The starting design was a nanobody (VHH) that sat against several strands and adjoining loops of its target, a DUF1801 domain-containing protein from Methanobacteriales.

Target sequence: MAERVKLDEYLGDYPRDIQILSRKLRDLILDIEPEFDEVIRWNNLTYGRGKMLMAIVIHKKHLNLEFANGRSLVESGFPLEGTGKNLRHLKILTEPDLESDLLRKIIKKIHRNRFK

Starting nanobody: QVQLVESGGGSVQAGGSLRLSCAASGQTSSIFAMGWFRQAPGKEREGVAALVVANGRTYYADSVKGRFTVSLDNAKNTVYLQMNSLKPEDTALYYCAAGLSRFADWQNANEWDYWGQGTQVTVSA

Modelled complex:
């Protein structure tokens, strides 16, 4: 069975707008990838199966969705931010950002790459 | 490549203190986290403490919380483990480790990328 975090306990002290964004982003990830485990790594909600592939990183007024193989995603044409070797992220400021076609395409790309 | 060199091990009476050091060299800009593991005879290597380089956040095993402090000197690329109120149960070979991945489980030794040779800590009753 896929692992899940007690989300209410994890989010308990964060501002309400951050809690709403986090729950919605998490629900989107698990809708596309229902087989992913949800665990806490380095204080972040982290997702993958076997290998961890993405994480929700909470900042004061926004979230970053971070990708373990982010350089590969940029090479595939996705406009991600970050200057690290492989780590890249997408910034989520508001609920409309969660409805973006870009976000869904990235998560689906990660799903397809997992089976190759 | 990253090279890690530990120092500061030794023998001490219970209740005493020691400070371990670990100097990192080579491609250190790639390091996400540094940490300390220990291995007592007949036991598996266990995570003791870890520190995220970019933001200084720290993590500790329950058995050492309140007694051990991990810290980083960024200018020297050196991580420290201050061990206070030492107990005979803390006797072990202590290893420094460096990890490249923010997606790793900090307590799982298999998910760390570089290791030092270890330094012995012996705590007598």
């Amino acid at each position: 069975m896929a692992e899940r975090v007690k989300l209410d306990e994890y989010l308990g002290d964060y501002p309400r707008d951050i809690q709403i964004l986090s729950r919605k982003l998490r629900d989107l990830i698990l809708d596309i990838e229902p087989e992913f485990d949800e665990v806490i790594r380095w204080n972040n909600l982290t997702y993958g199966r076997g290998k961890m592939l993405m994480a929700i990183v909470i900042h004061k007024k926004h979230l970053n969705l971070e990708f373990a193989n982010g350089r590969s995603l940029v090479e595939s044409g996705f406009p991600l931010e970050g200057t690290g070797k492989n780590l890249r992220h997408l910034k989520i400021l508001t609920e409309p950002d969660l409805e973006s076609d870009l976000l869904r395409k990235i998560i689906k790309k990660i799903h397809r790459n997992r089976f190759k | 490549q990253v090279q890690l060199v530990e120092s500061g091990g030794g023998s001490v009476q219970a209740g005493g203190s020691l400070r371990l050091s670990c100097a990192a060299s080579g491609q250190t800009s790639s390091i996400f986290a540094m940490g300390w593991f220990r291995q007592a005879p007949g036991k598996e290597r266990e995570g003791v403490a870890a520190l995220v380089v970019a933001n200084g956040r720290t993590y500790y095993a329950d058995s050492v919380k309140g007694r051990f402090t991990v810290s980083l000197d960024n200018a020297k690329n050196t991580v420290y483990l201050q061990m206070n109120s030492l107990k005979p149960e803390d006797t072990a070979l202590y290893y420094c480790a460096a990890g490249l991945s923010r997606f790793a489980d900090w307590q799982n030794a298999n998910e760390w990328d570089y290791w030092g040779q270890g330094t012995q800590v012996t705590v007598s009753a």

All structures and binding effects here are model predictions, and experiments might show something different. Residues are numbered sequentially along each chain, with no antibody numbering scheme.

Much of the nanobody gathered around W42, a tryptophan in a target loop. It was contacted by F32 and A33 of CDR1, A50, V52 and Y59 of CDR2, and A104, W106 and W112 of CDR3. Binder R57 and Y59 met the neighboring target N43. Along the strands, binder F103 lay on a largely hydrophobic patch, R102 formed a salt bridge with target E66, and D105 rested against target R41. Each variant was made from the best design so far, called the incumbent.

## Variant 1: A104K

The CDR3 substitution A104K was predicted to be very harmful. The alanine's backbone had hydrogen-bonded to target W42, whereas the lysine variant could not be placed reliably on the target. A long, positive side chain may have been hard to accommodate near target W42 and R41.

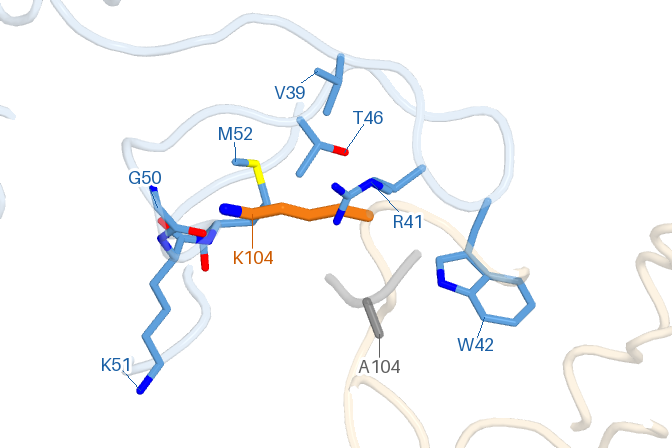
A104K overlaid on the earlier pose near target R41, W42 and M52, with the old side chain gray, the new one orange and target residues blue. The close-ups each come from a single predicted structure, whose polar contacts are dashed; only those that persist from model to model count as bonds in the text.

## Variant 2: Y59T, F103Y, W112M

Combining Y59T, F103Y and W112M sharply decreased predicted affinity and left the binding geometry uncertain. Threonine and methionine removed aromatic rings that had lain against target W42, while tyrosine added a hydroxyl to the ring that had met target M52, A55 and F67. Lost packing or a buried polar group could explain the drop, but the effects were not separated.

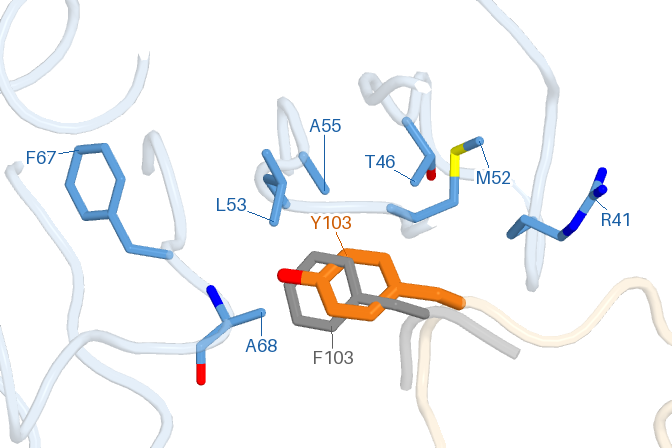
F103Y among target T46, M52, A55 and F67.

## Variant 3: R102D

With R102D in CDR3, predicted affinity fell steeply. Arginine had touched target L87 and paired with E66, and no dependable pose emerged for aspartate. Its short, negative side chain would probably reach L87 poorly and be repelled by E66.

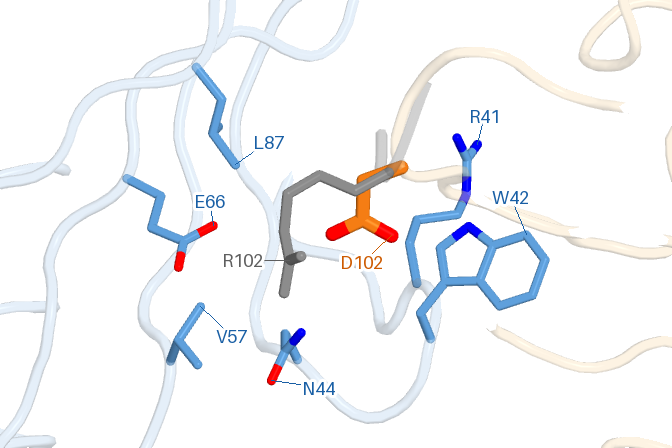
R102D overlaid on the earlier pose near target V57, E66 and L87.

## Variant 4: R57N, A104G

R57N in CDR2 and A104G in CDR3 were together predicted to be harmful. The original residues had contacted target N43 and W42, respectively, but the new contacts could not be established. Asparagine has less reach than arginine, and glycine can loosen a loop, so either might have contributed.

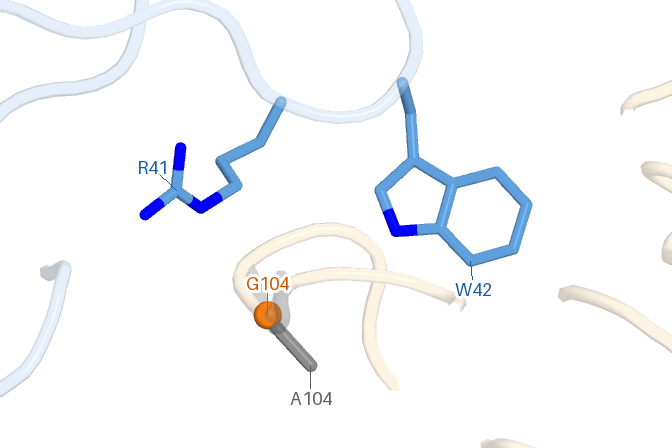
A104G beside target R41 and W42.

## Variant 5: D105E

On its own, D105E decreased predicted affinity. The CDR3 aspartate had rested against target R41, and glutamate kept the charge while adding a methylene group. The variant had no trustworthy pose, so contacts did not explain the loss.

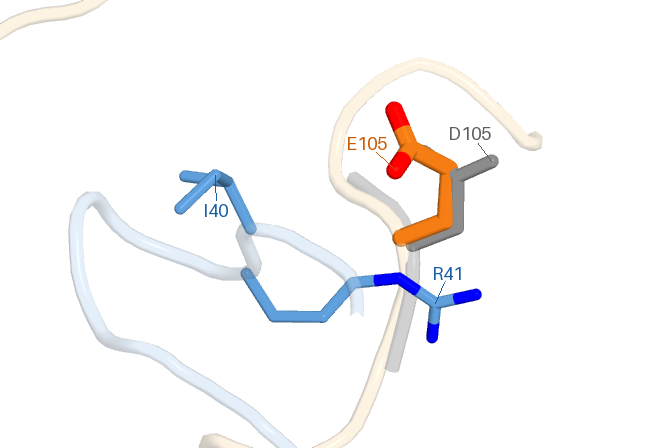
D105E beside target I40 and R41.

## Variant 6: N55G, A104G, W106F

The combination of N55G, A104G and W106F was predicted to be harmful, and its placement was unclear. Binder N55 in CDR2 had made no lasting target contact, while A104 and W106 had both engaged W42. A smaller ring or more flexible loops may have weakened the fit around that tryptophan.

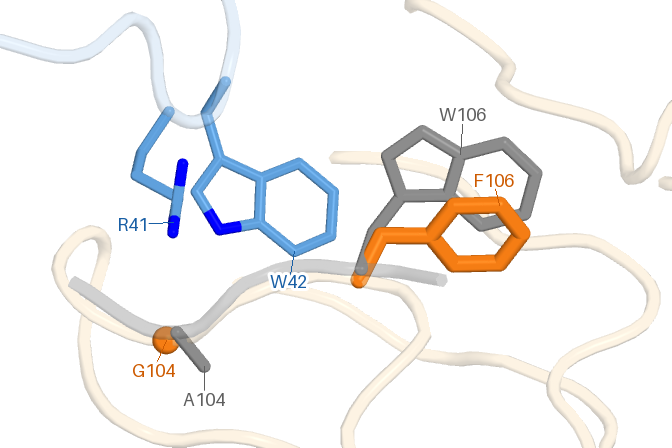
A104G and W106F near target R41 and W42.

## Variant 7: R57K, F103T

A large decrease in predicted affinity followed R57K with F103T, and no convincing complex was obtained. Lysine preserved the charge of the residue that had met target N43. Threonine was the more drastic change, replacing the ring on the hydrophobic patch with a small polar group. That made it the likelier cause, though it was not tested alone.

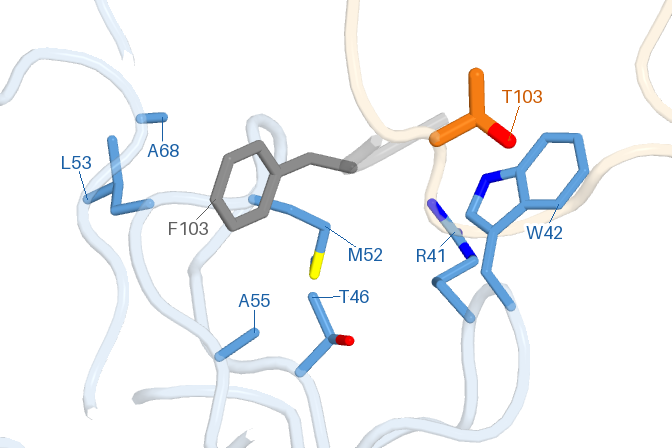
F103T overlaid on the earlier pose near target T46, M52, A55 and A68.

## Variant 8: A54E, R102I, D105E

Together, A54E, R102I and D105E greatly increased predicted affinity, and this variant replaced the starting design as the incumbent. Binder I102 still lay against target E66 and L87, although the salt bridge was gone. E105 stayed against target R41, and F103 gained contact with target L53. Position 54 in CDR2 had no persistent contact before or after.

Isoleucine may have suited the nonpolar surface offered by L87 and the carbon portion of E66. This variant alone, however, could not assign the gain to any one substitution.

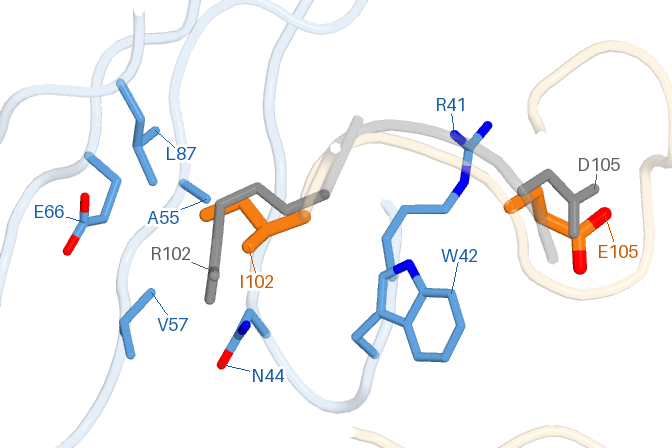
R102I and D105E with target R41, W42, E66 and L87.

## Variant 9: I102R, E105D

The reversions I102R and E105D were predicted to be very harmful relative to the new incumbent. Its contacts with target E66, L87 and R41 gave way to an uncertain pose. Since only A54E remained of the earlier changes, that substitution appeared insufficient to provide the gain.

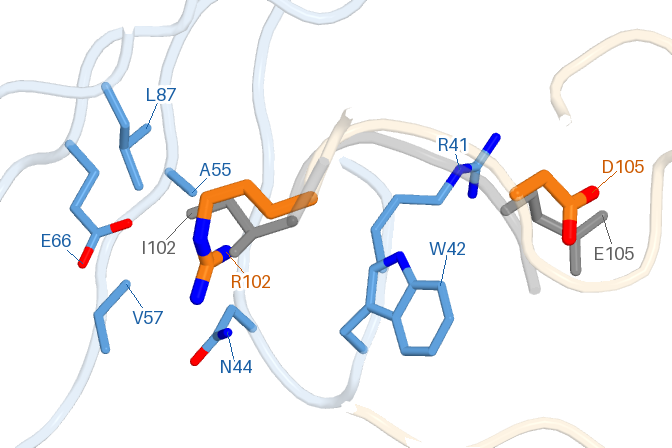
I102R and E105D near target R41, E66 and L87.

## Variant 10: R57N, I102R, E105D

Predicted affinity also dropped greatly when R57N accompanied I102R and E105D. Binder N57 only grazed target N43, and D105 remained against R41. R102 touched target L87, recovered its salt bridge with E66 and made a backbone hydrogen bond to W42. These attractive-looking contacts did not explain the size of the loss, a reminder that a modelled salt bridge need not mean a better design.

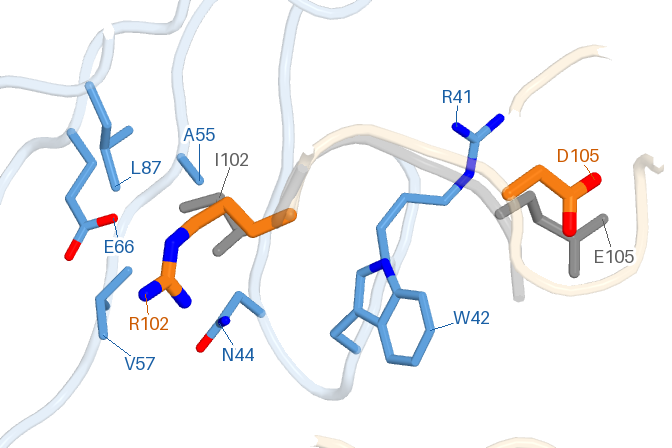
I102R and E105D with target R41, W42, E66 and L87.

## Variant 11: I102R

I102R alone was predicted to be strongly harmful. Isoleucine had fitted against target E66 and L87, whereas the arginine variant had no reliable placement. Because binder E54 and E105 were retained, this comparison isolated I102 as important to the incumbent. The site seemed to prefer its compact shape to a flexible, charged partner for E66.

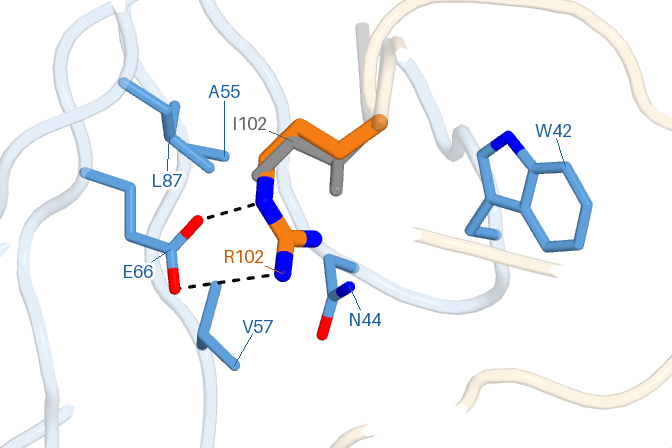
I102R near target A55, V57, E66 and L87.

## Variant 12: A104S, E111D

The CDR3 pair A104S and E111D increased predicted affinity, and both were carried forward. Serine kept the backbone hydrogen bond to target W42 and added a further hydrogen bond to the same residue. Binder position 111 made no sustained target contact in either form. A small side chain bearing a hydroxyl offered a plausible explanation, although an indirect effect of D111 could not be excluded.

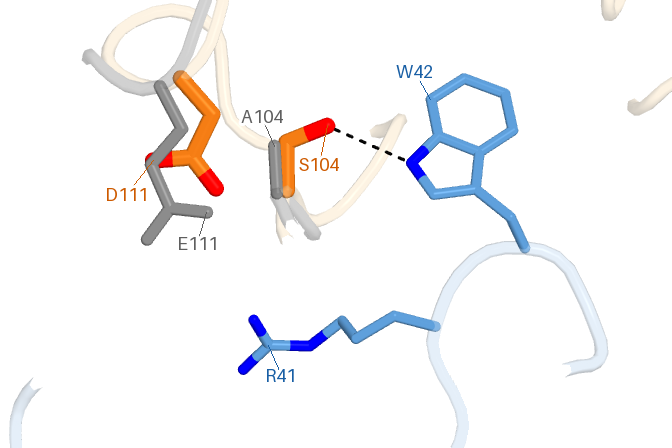
A104S and E111D, shown with target R41 and W42.

## Variant 13: Q107R

Q107R was predicted to be helpful and became part of the incumbent. Neither glutamine nor arginine at this CDR3 position contacted the target consistently. Elsewhere, binder E105 gained a salt bridge with target R41, and F103 lost contact with target T46. The benefit may therefore have been indirect, through a shift in how the loop sat.

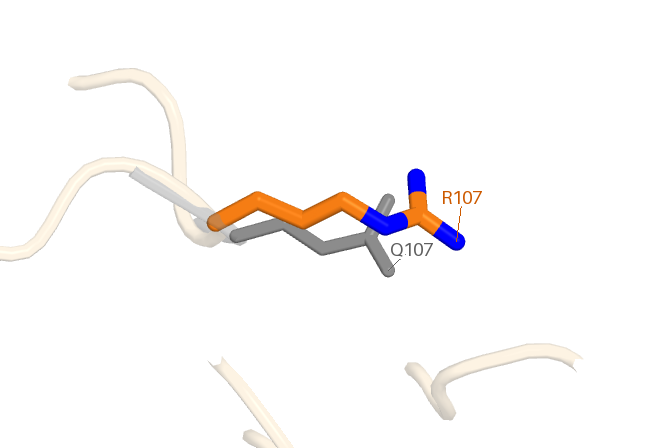
Q107R, with no target residue close enough to be drawn.

## Variant 14: A33W, R57S

Introducing A33W and R57S caused a steep decrease in predicted affinity, with no well-defined pose. The small CDR1 alanine had sat directly against target W42, where a tryptophan might have crowded the interface. Serine also shortened the CDR2 side chain that had reached target N43, so the cause remained ambiguous.

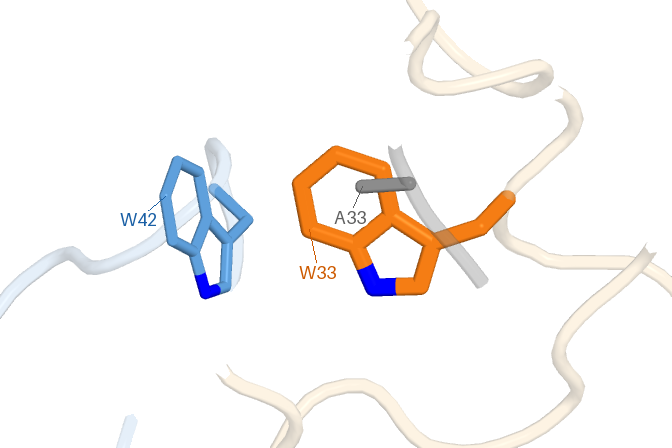
A33W beside target W42.

## Variant 15: Y59H

In CDR2, Y59H was predicted to be harmful. Like tyrosine, histidine lay against target W42 and hydrogen-bonded to N43, but it no longer packed against N43. The larger tyrosine ring probably covered this loop better, and preserving the hydrogen bond was not enough.

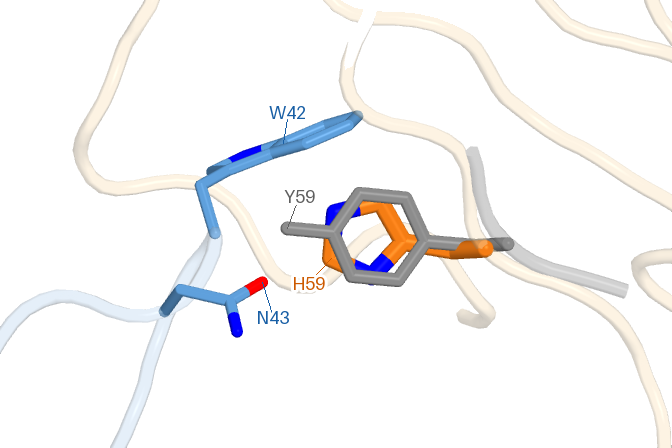
Y59H beside target W42 and N43.

## Variant 16: I102L

Predicted affinity decreased sharply with I102L. Isoleucine had contacted target E66 and L87, but the leucine variant could not be positioned with confidence. These side chains are alike in size and hydrophobicity, yet isoleucine branches closer to the backbone. The result suggested that shape, or its effect on the loop, mattered beyond hydrophobicity.

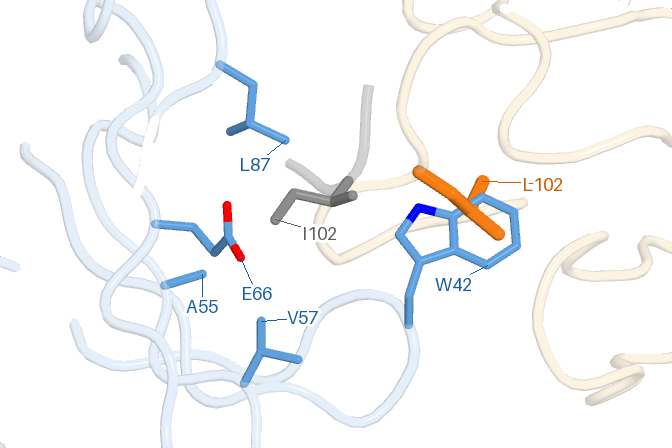
I102L overlaid on the earlier pose near target V57, E66 and L87.

## Variant 17: R57E, S101A, F103I

R57E, S101A and F103I were jointly predicted to be very harmful, and the resulting contacts were uncertain. In the incumbent, R57 had met target N43 and S101 had only brushed W42. F103 had made a backbone hydrogen bond to target R41 and nestled among M52, L53, M54, A55, E66, F67, A68 and L87. Isoleucine may have filled that site poorly, although the charge reversal at binder position 57 or the lost hydroxyl at 101 could also have mattered.

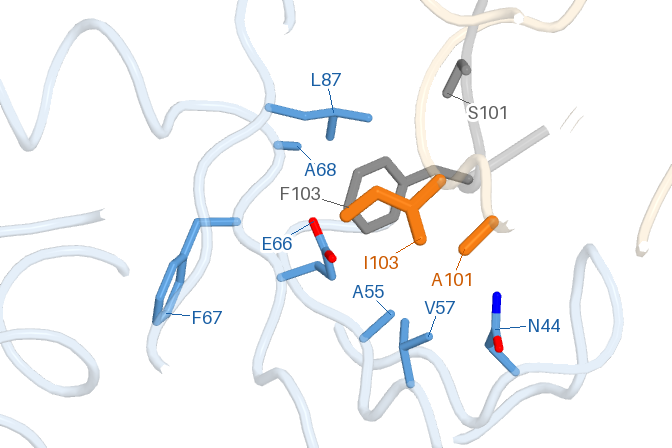
F103I and S101A near target A55, E66, F67, A68 and L87.

## Variant 18: F103A

By itself, F103A produced a large decrease in predicted affinity and left no credible pose. Alanine removed the ring that had spanned the target's hydrophobic patch. This isolated loss supported the view of F103 as an anchor, consistent with the combinations that had placed tyrosine, threonine or isoleucine there.

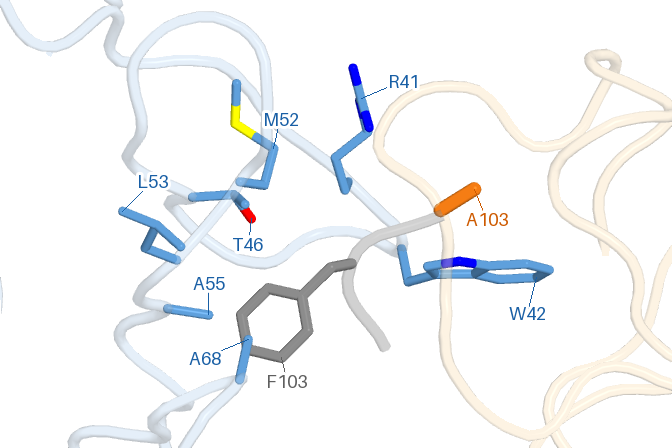
F103A overlaid on the earlier pose near target M52, L53, A55 and A68.

## The final design and what the target favored

The best design was variant 13, which carried A54E, R102I, A104S, D105E, Q107R and E111D. Its predicted affinity was far above that of the starting nanobody, and its interface was modelled with confidence.

Final nanobody: QVQLVESGGGSVQAGGSLRLSCAASGQTSSIFAMGWFRQAPGKEREGVAALVVENGRTYYADSVKGRFTVSLDNAKNTVYLQMNSLKPEDTALYYCAAGLSIFSEWRNANDWDYWGQGTQVTVSA

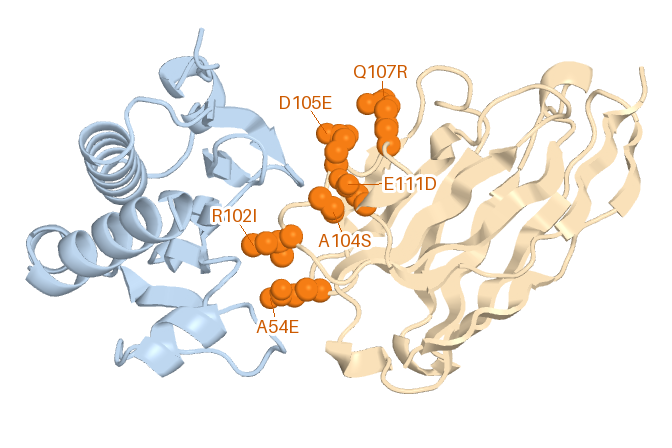
The whole final complex, with the target pale blue, the binder pale orange and side chains that differ from the start as orange spheres.

The predictions favored a closely fitted hydrophobic pair in CDR3: isoleucine at 102 against target E66 and L87, and phenylalanine at 103 on the patch around M52, A55 and F67. Single substitutions supported both choices, as well as tyrosine at 59 against target W42 and N43. Around W42, the best design retained the aromatic F32, W106 and W112 and the smaller A33, A50 and V52, though none was tested individually.

Other preferences were less certain. A small residue able to hydrogen-bond seemed to suit binder position 104, but serine arrived together with D111. Glutamate at 105 was predicted to be harmful in the starting design, yet paired with target R41 once R107 was present. Arginine at 57 stayed beside target N43, but was only ever replaced in combinations.

The predictions argued against charged residues or leucine at binder position 102, losing the ring at 103, lysine at 104 and histidine at 59. More tentatively, they disfavored glycine at 104 and either crowding or thinning the side chains around target W42. Overall, they favored a binder that enclosed this tryptophan and matched the shape of the adjacent nonpolar surface, even at the cost of a salt bridge to target E66.